Design review of a minibinder against phage minor tail protein U

The target was phage minor tail protein U from Rhodobacterales.

Target sequence: MSNAVIAEAISRLTAALPGWRDATGAAHPTPEGKLPAFAVRVTYTDAERLSMDDPREMKEGQLEVELSCQTPANDERGLQDLAGQFTAAIFTPDDDLAGTAWQINRGSFEADHGKGESRLSTGALTFPIQVIE

Starting binder sequence: QISPRRIMASMSFADLLEVKREQKRILRESGGRLNQEEAQVKALREFFRRHASSRRNRRVFRANARELARLLARARR

Co-folded model of the target and the binder:
Amino acid sequence: MSNAVIAEAISRLTAALPGWRDATGAAHPTPEGKLPAFAVRVTYTDAERLSMDDPREMKEGQLEVELSCQTPANDERGLQDLAGQFTAAIFTPDDDLAGTAWQINRGSFEADHGKGESRLSTGALTFPIQVIE
Amino acid sequence: QISPRRIMASMSFADLLEVKREQKRILRESGGRLNQEEAQVKALREFFRRHASSRRNRRVFRANARELARLLARARR
């Protein structure tokens, strides 16, 4: 069952980036013919009592968006531009992902340019999040 | 790394909602100078100042004053 945070992120990305395929939950790497693609996942690393008087937990973790595409060799600027587009689709400074999260913080981006013959480039955007459950 | 999570776990949820509203106001007024975590720590400081007459909130503040001071020092850099 999809996390509500994941569903909201996918909805925003799909609306903002119509040429990108949603590969969330795929068991295998996206084939070359189905690029470009993105995948969204959430990983929680900590959970604490929400408050003194509420039985739910505040879960802390990461919203990760993986990008996969074909790029010209050494296209660092193009990947940074893509990271910016993905970030703008998901994040504003005081956003709560339409109430699915308590908080989302500005993310970071790491890229891995494809080795010569494959031309496959991947990247990961990682946003710290807090979610009440 | 600027995370006041343990302080907030000692507060009522109603108080956390007030802190969240103040955090949003501080963030907007900062014009991009502060991130969510910095604004959150400043919002906690303001909350405890505003509610200094509450015995419960004074107790929570006193128990966490050293940690809050550390978080505020990081937020000012």
């Amino acid at each position: 069952m999809s996390n509500a945070v994941i569903a909201e992120a996918i909805s925003r990305l799909t609306a903002a980036l119509p040429g990108w395929r949603d590969a969330t939950g795929a068991a295998h790497p996206t084939p070359e013919g189905k690029l470009p693609a993105f995948a969204v996942r959430v990983t929680y690393t900590d959970a604490e009592r929400l408050s003194m008087d509420d039985p739910r937990e505040m879960k802390e973790g990461q919203l990760e968006v993986e990008l996969s595409c074909q790029t010209p060799a050494n296209d660092e600027r193009g990947l940074q531009d893509l990271a910016g587009q993905f970030t703008a689709a998901i994040f504003t400074p005081d956003d709560d992902l339409a109430g699915t999260a308590w908080q989302i913080n500005r993310g970071s981006f790491e890229a891995d340019h494809g080795k010569g013959e494959s031309r496959l480039s991947t990247g990961a955007l990682t946003f710290p999040i807090q979610v009440i459950e | 790394q600027i995370s006041p999570r343990r302080i907030m776990a000692s507060m009522s949820f109603a108080d956390l909602l007030e802190v969240k509203r103040e955090q949003k106001r501080i963030l907007r007024e900062s014009g991009g100078r502060l991130n969510q975590e910095e604004a959150q720590v400043k919002a906690l400081r303001e909350f405890f100042r505003r509610h200094a007459s509450s015995r419960r909130n004074r107790r929570v503040f006193r128990a966490n004053a050293r940690e809050l001071a550390r978080l505020l020092a990081r937020a000012r850099r």

All structures and effects on binding were computed rather than measured, and may be mistaken.

The first variant, R6E with S12I and K24A, scored far below the starting design. The binder's loop residue S12 had rested against target M52, while R6 had grazed target E48 and K24 had grazed target D94 and D96. The variant could not be placed reliably, so its contacts were unknown. Losing positive charge beside these acidic residues may have hurt, but no edit was tested separately.

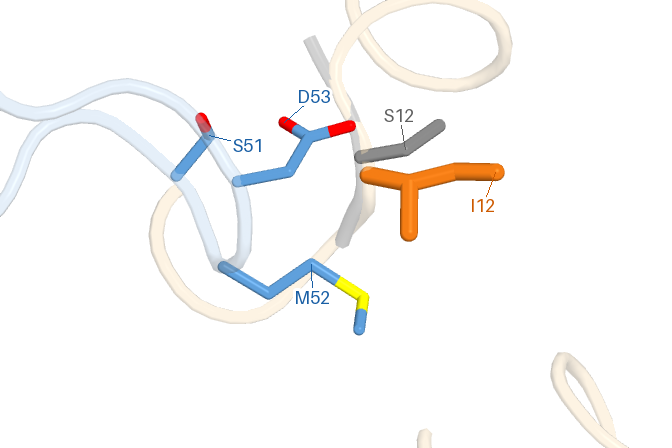
S12I near target S51, M52 and D53, overlaid on the earlier pose, with the old side chain gray, the new one orange and target residues blue. Throughout, dashed lines are the polar contacts of just the one model drawn; the discussion ignores those that don't recur across predictions.

F13Y and Q36K together were predicted to strengthen binding. In helix 3, binder Q36 had touched target P93 and Q103 and hydrogen-bonded to the P93 backbone. Lysine lay against target F91, P93 and Q103, bonded to the backbone of T92, D95 and I104, and formed a salt bridge with D96. Backbone oxygens beside an acid plausibly suited its charged tip. In helix 2, Y13 kept the ring's contacts with target L50, W102 and I132 and added R56. The pose also shifted, and neither edit could be credited alone. Both were carried forward.

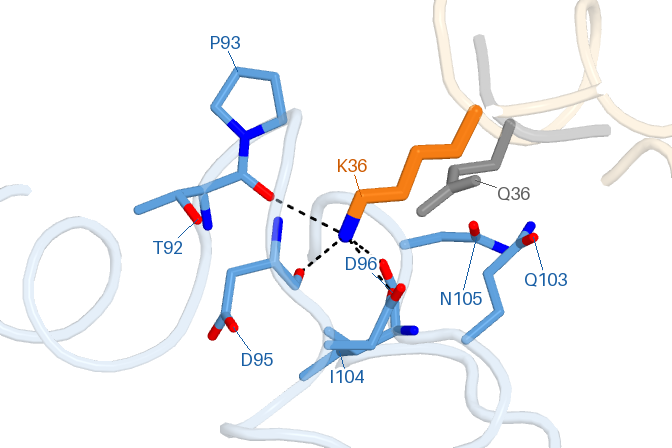
Q36K among target T92, P93, D95, D96, Q103 and I104.

Adding S3Y and L17V gave a variant far inferior by the score to the best design so far. Binder S3, in a loop, had hydrogen-bonded to target E60, and L17 in helix 2 had leaned on target W102. No dependable pose emerged. Tyrosine may have been too bulky or valine too short, and both were dropped.

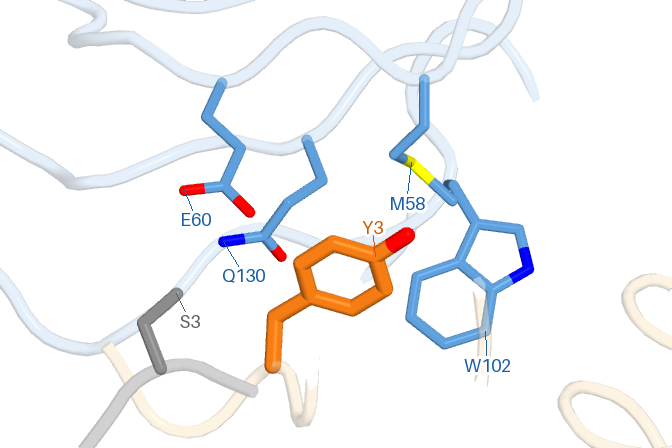
S3Y beside target M58, E60, W102 and Q130.

The combination of S3N, R5Q and K36A was expected to reduce affinity. Binder N3 preserved the bond to target E60. In helix 1, Q5 gave up arginine's salt bridges with target D46, E48 and E60 and bonded to the backbone of R49 and L50 as the pose moved. Of the lysine's partners, A36 retained only target Q103. Either loss of charge pairing could have accounted for the decline.

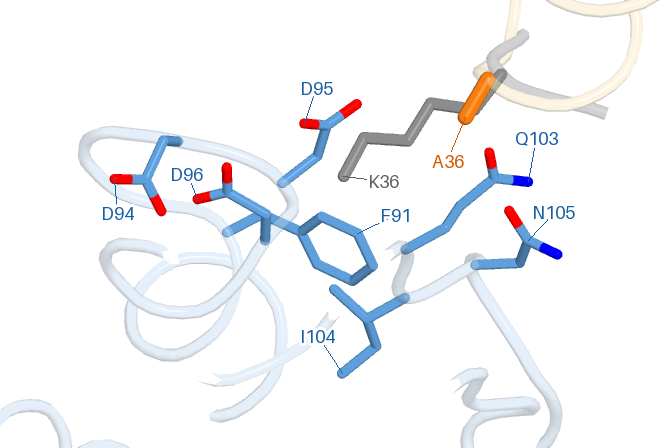
K36A with target F91, D95, D96, Q103 and I104.

E37D alone scored above the best design so far and was kept. In helix 3, the binder's glutamate had simply rested on target N105, whereas aspartate hydrogen-bonded to both Q103 and N105. The shorter side chain probably positioned the same charge better for these amides. Farther away, binder A9 and M11 gained backbone bonds with target M52 and binder S3 lost its bond to target E60, so the benefit may not have been wholly local.

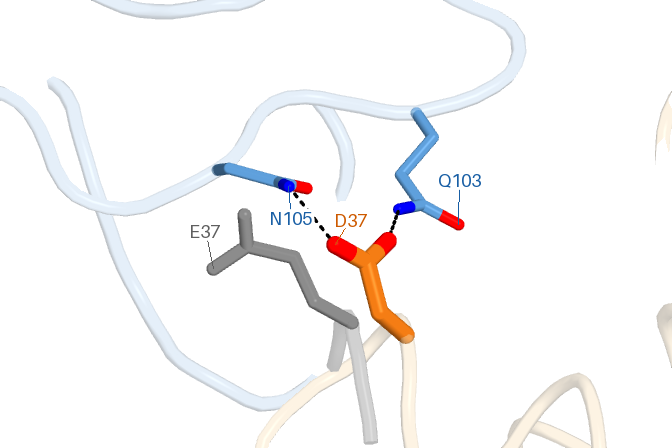
E37D next to target Q103 and N105.

A variant carrying R5F, Y13L and K36S was predicted to weaken binding greatly. Binder F5 spread over target E48, M58, K59 and E60, replacing arginine's bonds to the backbone of target R49 and L50. Binder L13 kept a backbone bond to target D53 but lost the ring's packing against L50 and I132. Binder S36 still bonded to target D95 and I104, without the D96 salt bridge or the F91 and P93 contacts. The losses at positions 13 and 36 seemed the likelier causes.

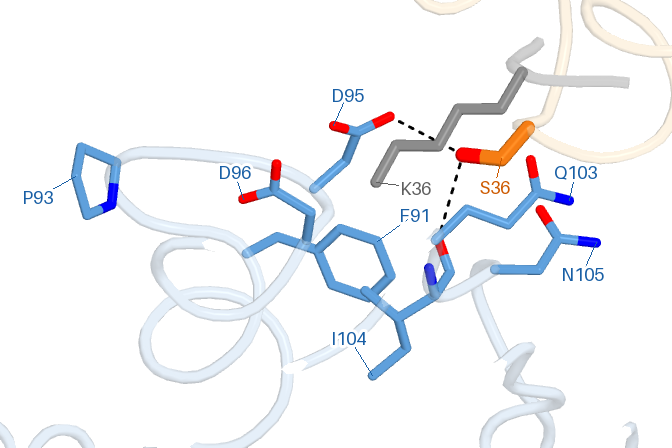
K36S amid target F91, P93, D95, D96, Q103 and I104.

L27V left the score essentially unchanged and was not adopted. The binder's helix 2 leucine had only brushed target P93, and valine sat more firmly against it. This small hydrophobic contact apparently counted for little.

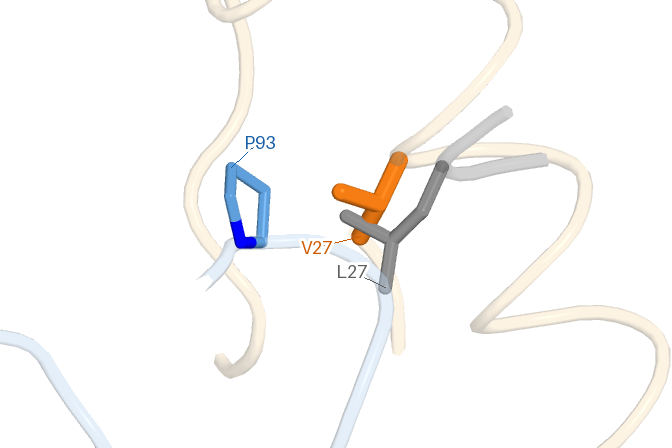
L27V beside target P93.

With R5H, predicted binding stayed about level. The binder's arginine had touched target M58 and bonded to the backbone of R49 and L50. Histidine instead contacted target E48, M58, E60 and Q130, hydrogen-bonding to the last two. One set of interactions seemed to offset the other, and R5 stayed.

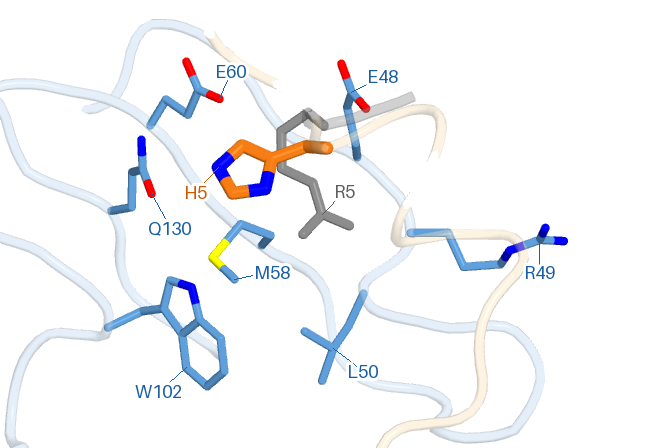
R5H with target E48, R49, L50, M58, E60 and Q130.

The pair A9G and Y13N scored far below the best design so far. Binder A9, in helix 1, had made backbone bonds with target R49 and M52, while glycine merely skimmed L50 and S51. Binder N13 lost the tyrosine's contacts with target L50, I132 and D53 and scarcely reached R56. A small polar residue was probably a poor cover for this hydrophobic patch, and glycine may also have loosened the helix.

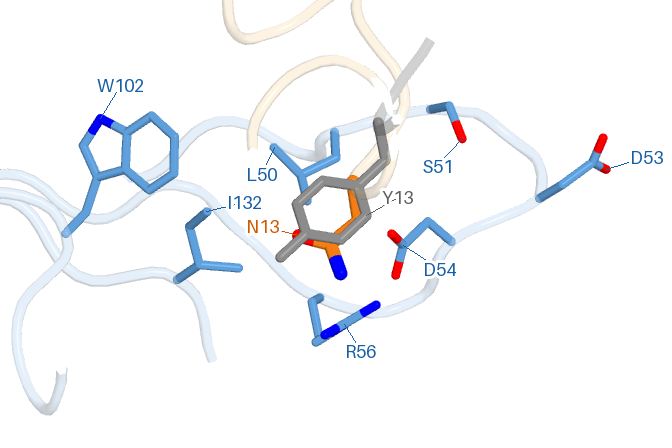
Y13N near target L50, D53, R56, W102 and I132.

K20Q on its own was expected to reduce affinity. From helix 2, the binder's lysine had lain along target W102, bonded to its backbone and formed a salt bridge with D96. Glutamine kept only the packing, and the backbone bonds from binder A9 and M11 to target M52 also disappeared. This suggested that a second positive charge near target D96 was useful, and K20 was retained.

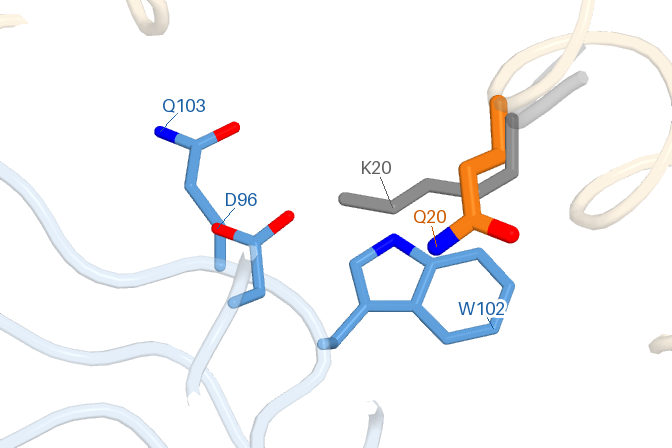
K20Q alongside target D96, W102 and Q103.

Together, L16R, L17F and K36F were far inferior by the score. In helix 2, binder L16 had contacted target L50, S51 and W102, with its neighbor L17 also against that tryptophan. The variant had no trustworthy placement to inspect. Arginine brought charge to a largely hydrophobic site, and phenylalanine could supply neither the hydrogen bonds nor the salt bridge of binder K36, so several causes were plausible.

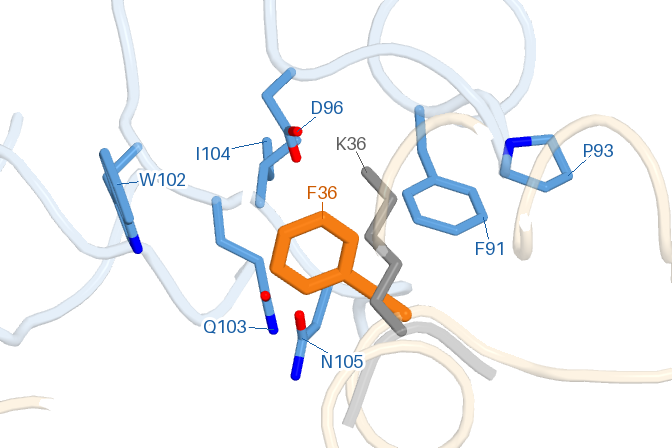
K36F overlaid on the earlier pose, with target F91, P93, D96, Q103 and I104.

A large loss of affinity was predicted for S10N, M11I and Y13A. Binder N10 gained a hydrogen bond to target R49, and the loop residue I11 kept its backbone bond with target M52. Binder A13 held on to target D53 and touched D54, but no longer covered L50 and I132. Binder L16 and L17 also came away from target W102. As in the earlier variants lacking a ring at position 13, lost hydrophobic packing was a likely cause, though never isolated.

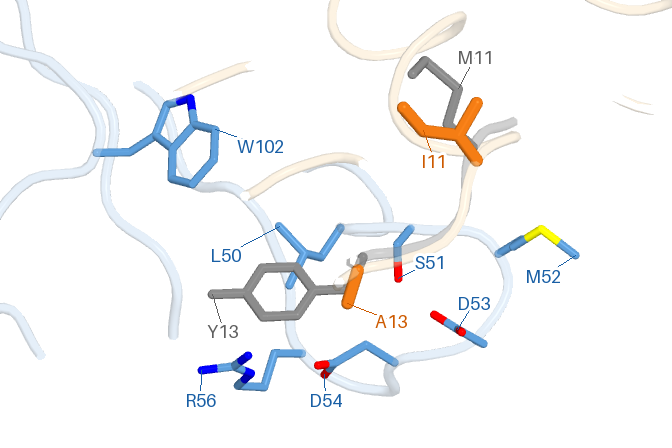
Y13A and M11I near target L50, M52, D53, D54 and W102.

K36A, this time alone, scored below the best design so far. The binder's alanine touched target Q103 and made a backbone bond to N105, but lost the D96 salt bridge, the packing against F91 and P93, and the bonds to T92, D95 and I104. Binder K24 replaced K20 as a partner for target D96, evidently without making up the difference. This was direct support for keeping K36.

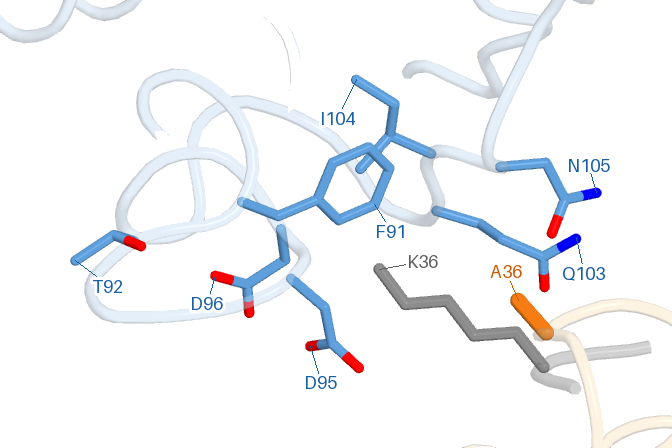
K36A among target F91, T92, D95, D96, Q103 and N105.

R6Y with L27E was predicted to weaken binding sharply. In helix 1, binder Y6 settled against target E48, which arginine had only grazed, while binder E27 remained as marginal to target P93 as leucine had been. Backbone bonds to target R49 and M52 were lost, but the contacts did not clearly explain so large a drop. Making the binder more negative against an acidic surface may have contributed.

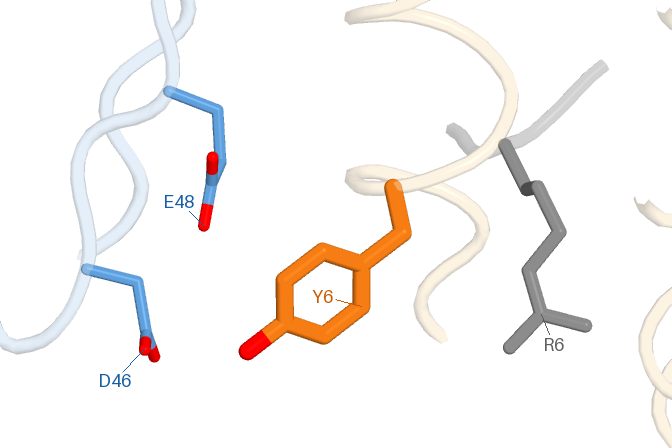
R6Y beside target D46 and E48.

The variant with R5F, S10A and A75V was superior by the score, and all three edits were carried forward. Binder F5 traded arginine's bonds to the target backbone for broad contact across the strand residues D46, A47, E48, M58, K59 and E60 of the target. Binder S10 had hardly reached the target, and neither A10 nor the loop residue V75 touched it consistently. The backbone bonds to target M52 were lost, while binder M8 gained contact with target M58. The ring's fit over that methionine and the carbon portions of its charged neighbors was a plausible cause, although alanine may also have steadied helix 1.

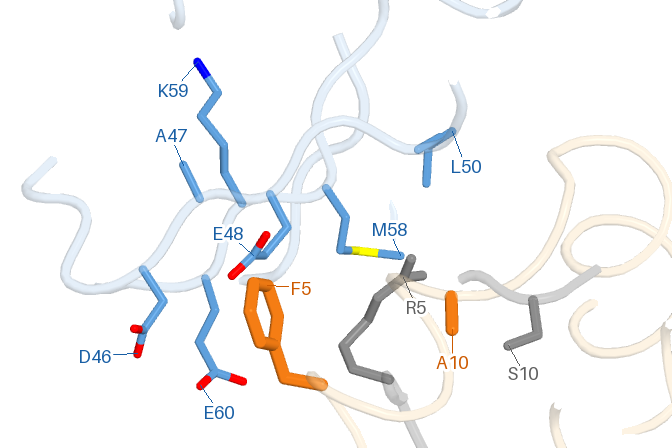
R5F and S10A with target D46, A47, E48, M58, K59 and E60.

The single edit L16F was expected to reduce affinity substantially. Binder F16 kept leucine's contacts with target L50, M58 and W102 and added I132. However, binder F5 left target D46, A47 and E48 and moved toward W102 and Q130. The larger side chain seemed to gain a local contact at the cost of displacing helix 1, and L16 stayed.

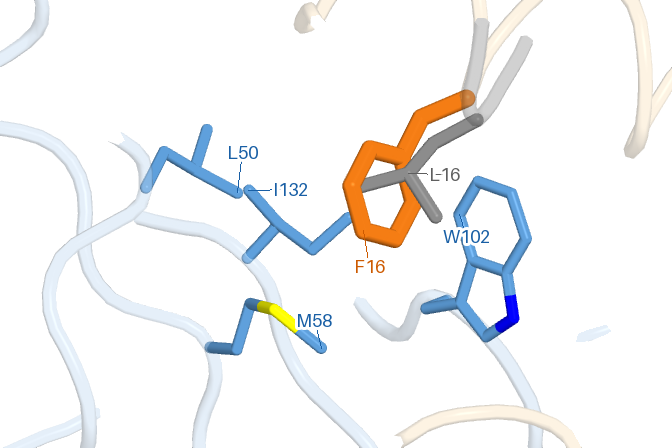
L16F among target L50, M58, W102 and I132.

Y13F scored about the same as the best design so far, which kept its tyrosine. Either ring on the binder lay against target L50, R56, W102 and I132. The hydroxyl therefore appeared dispensable, which suggested that Q36K had supplied most of the earlier gain shared with F13Y.

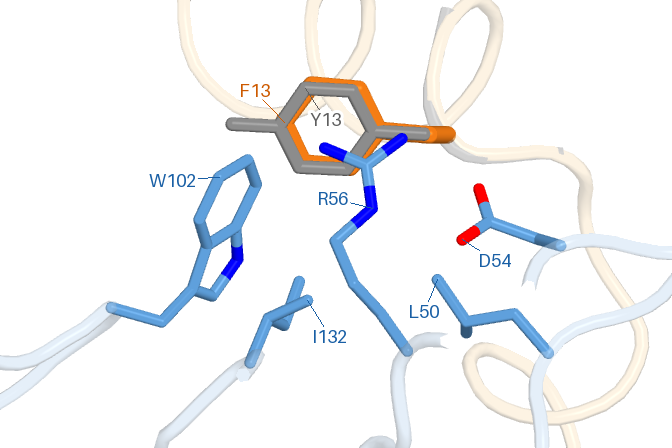
Y13F against target L50, R56, W102 and I132.

M8L, L17Q and Q40A together made no appreciable difference to predicted binding and were not kept. Binder L8 retained the contact with target M58 and added W102. Binder Q17 only skimmed that tryptophan, and A40 in helix 3 lost glutamine's hydrogen bonds to target Q103 and Q130. New contacts from binder L16 and V19 to target W102 may have compensated, or the lost ones may have mattered little.

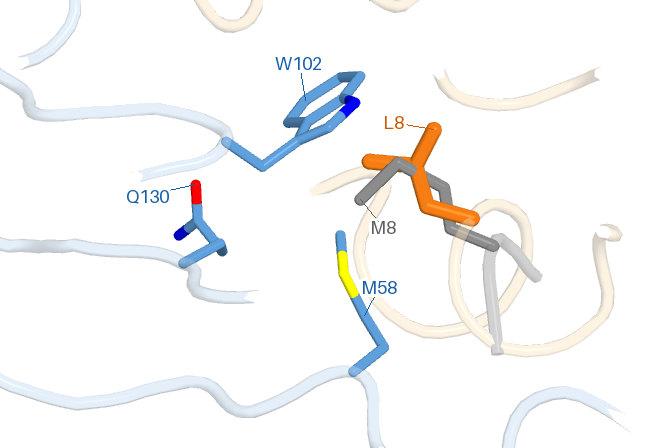
M8L near target M58, W102 and Q130.

The best design overall carried R5F, S10A, F13Y, Q36K, E37D and A75V. It scored far above the starting design, and its interface was modelled with confidence.

Final binder sequence: QISPFRIMAAMSYADLLEVKREQKRILRESGGRLNKDEAQVKALREFFRRHASSRRNRRVFRANARELARLLARVRR

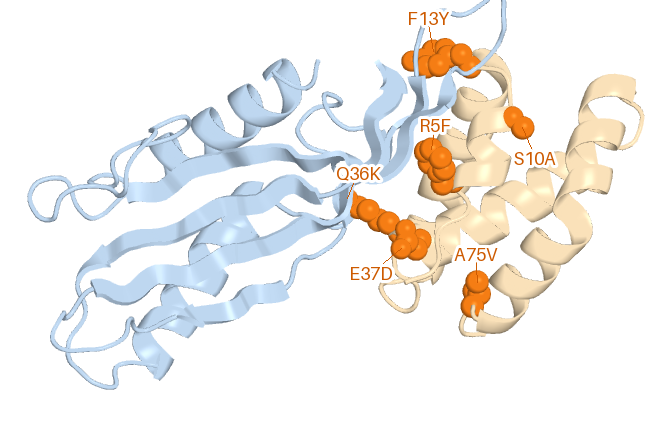
The whole final complex, with the target pale blue, the binder pale orange and side chains changed from the start as orange spheres.

The predictions favored lysine at binder position 36, reaching target D96 and the nearby backbone, supported by a second lysine at 20 and by aspartate at 37 facing target Q103 and N105. Over the target's hydrophobic patch of L50, W102 and I132, they favored tyrosine or phenylalanine at binder position 13 and leucine at 16. At binder position 5, arginine and histidine scored alike, and phenylalanine lying across the target strands around M58 belonged to the best combination. Backbone bonds to target M52 appeared optional.

By the same predictions, the things to avoid were removing either lysine and enlarging binder L16 to phenylalanine. Less certainly, because the edits came in groups, they argued against losing the ring at binder position 13 or adding negative charge near the target's acidic residues.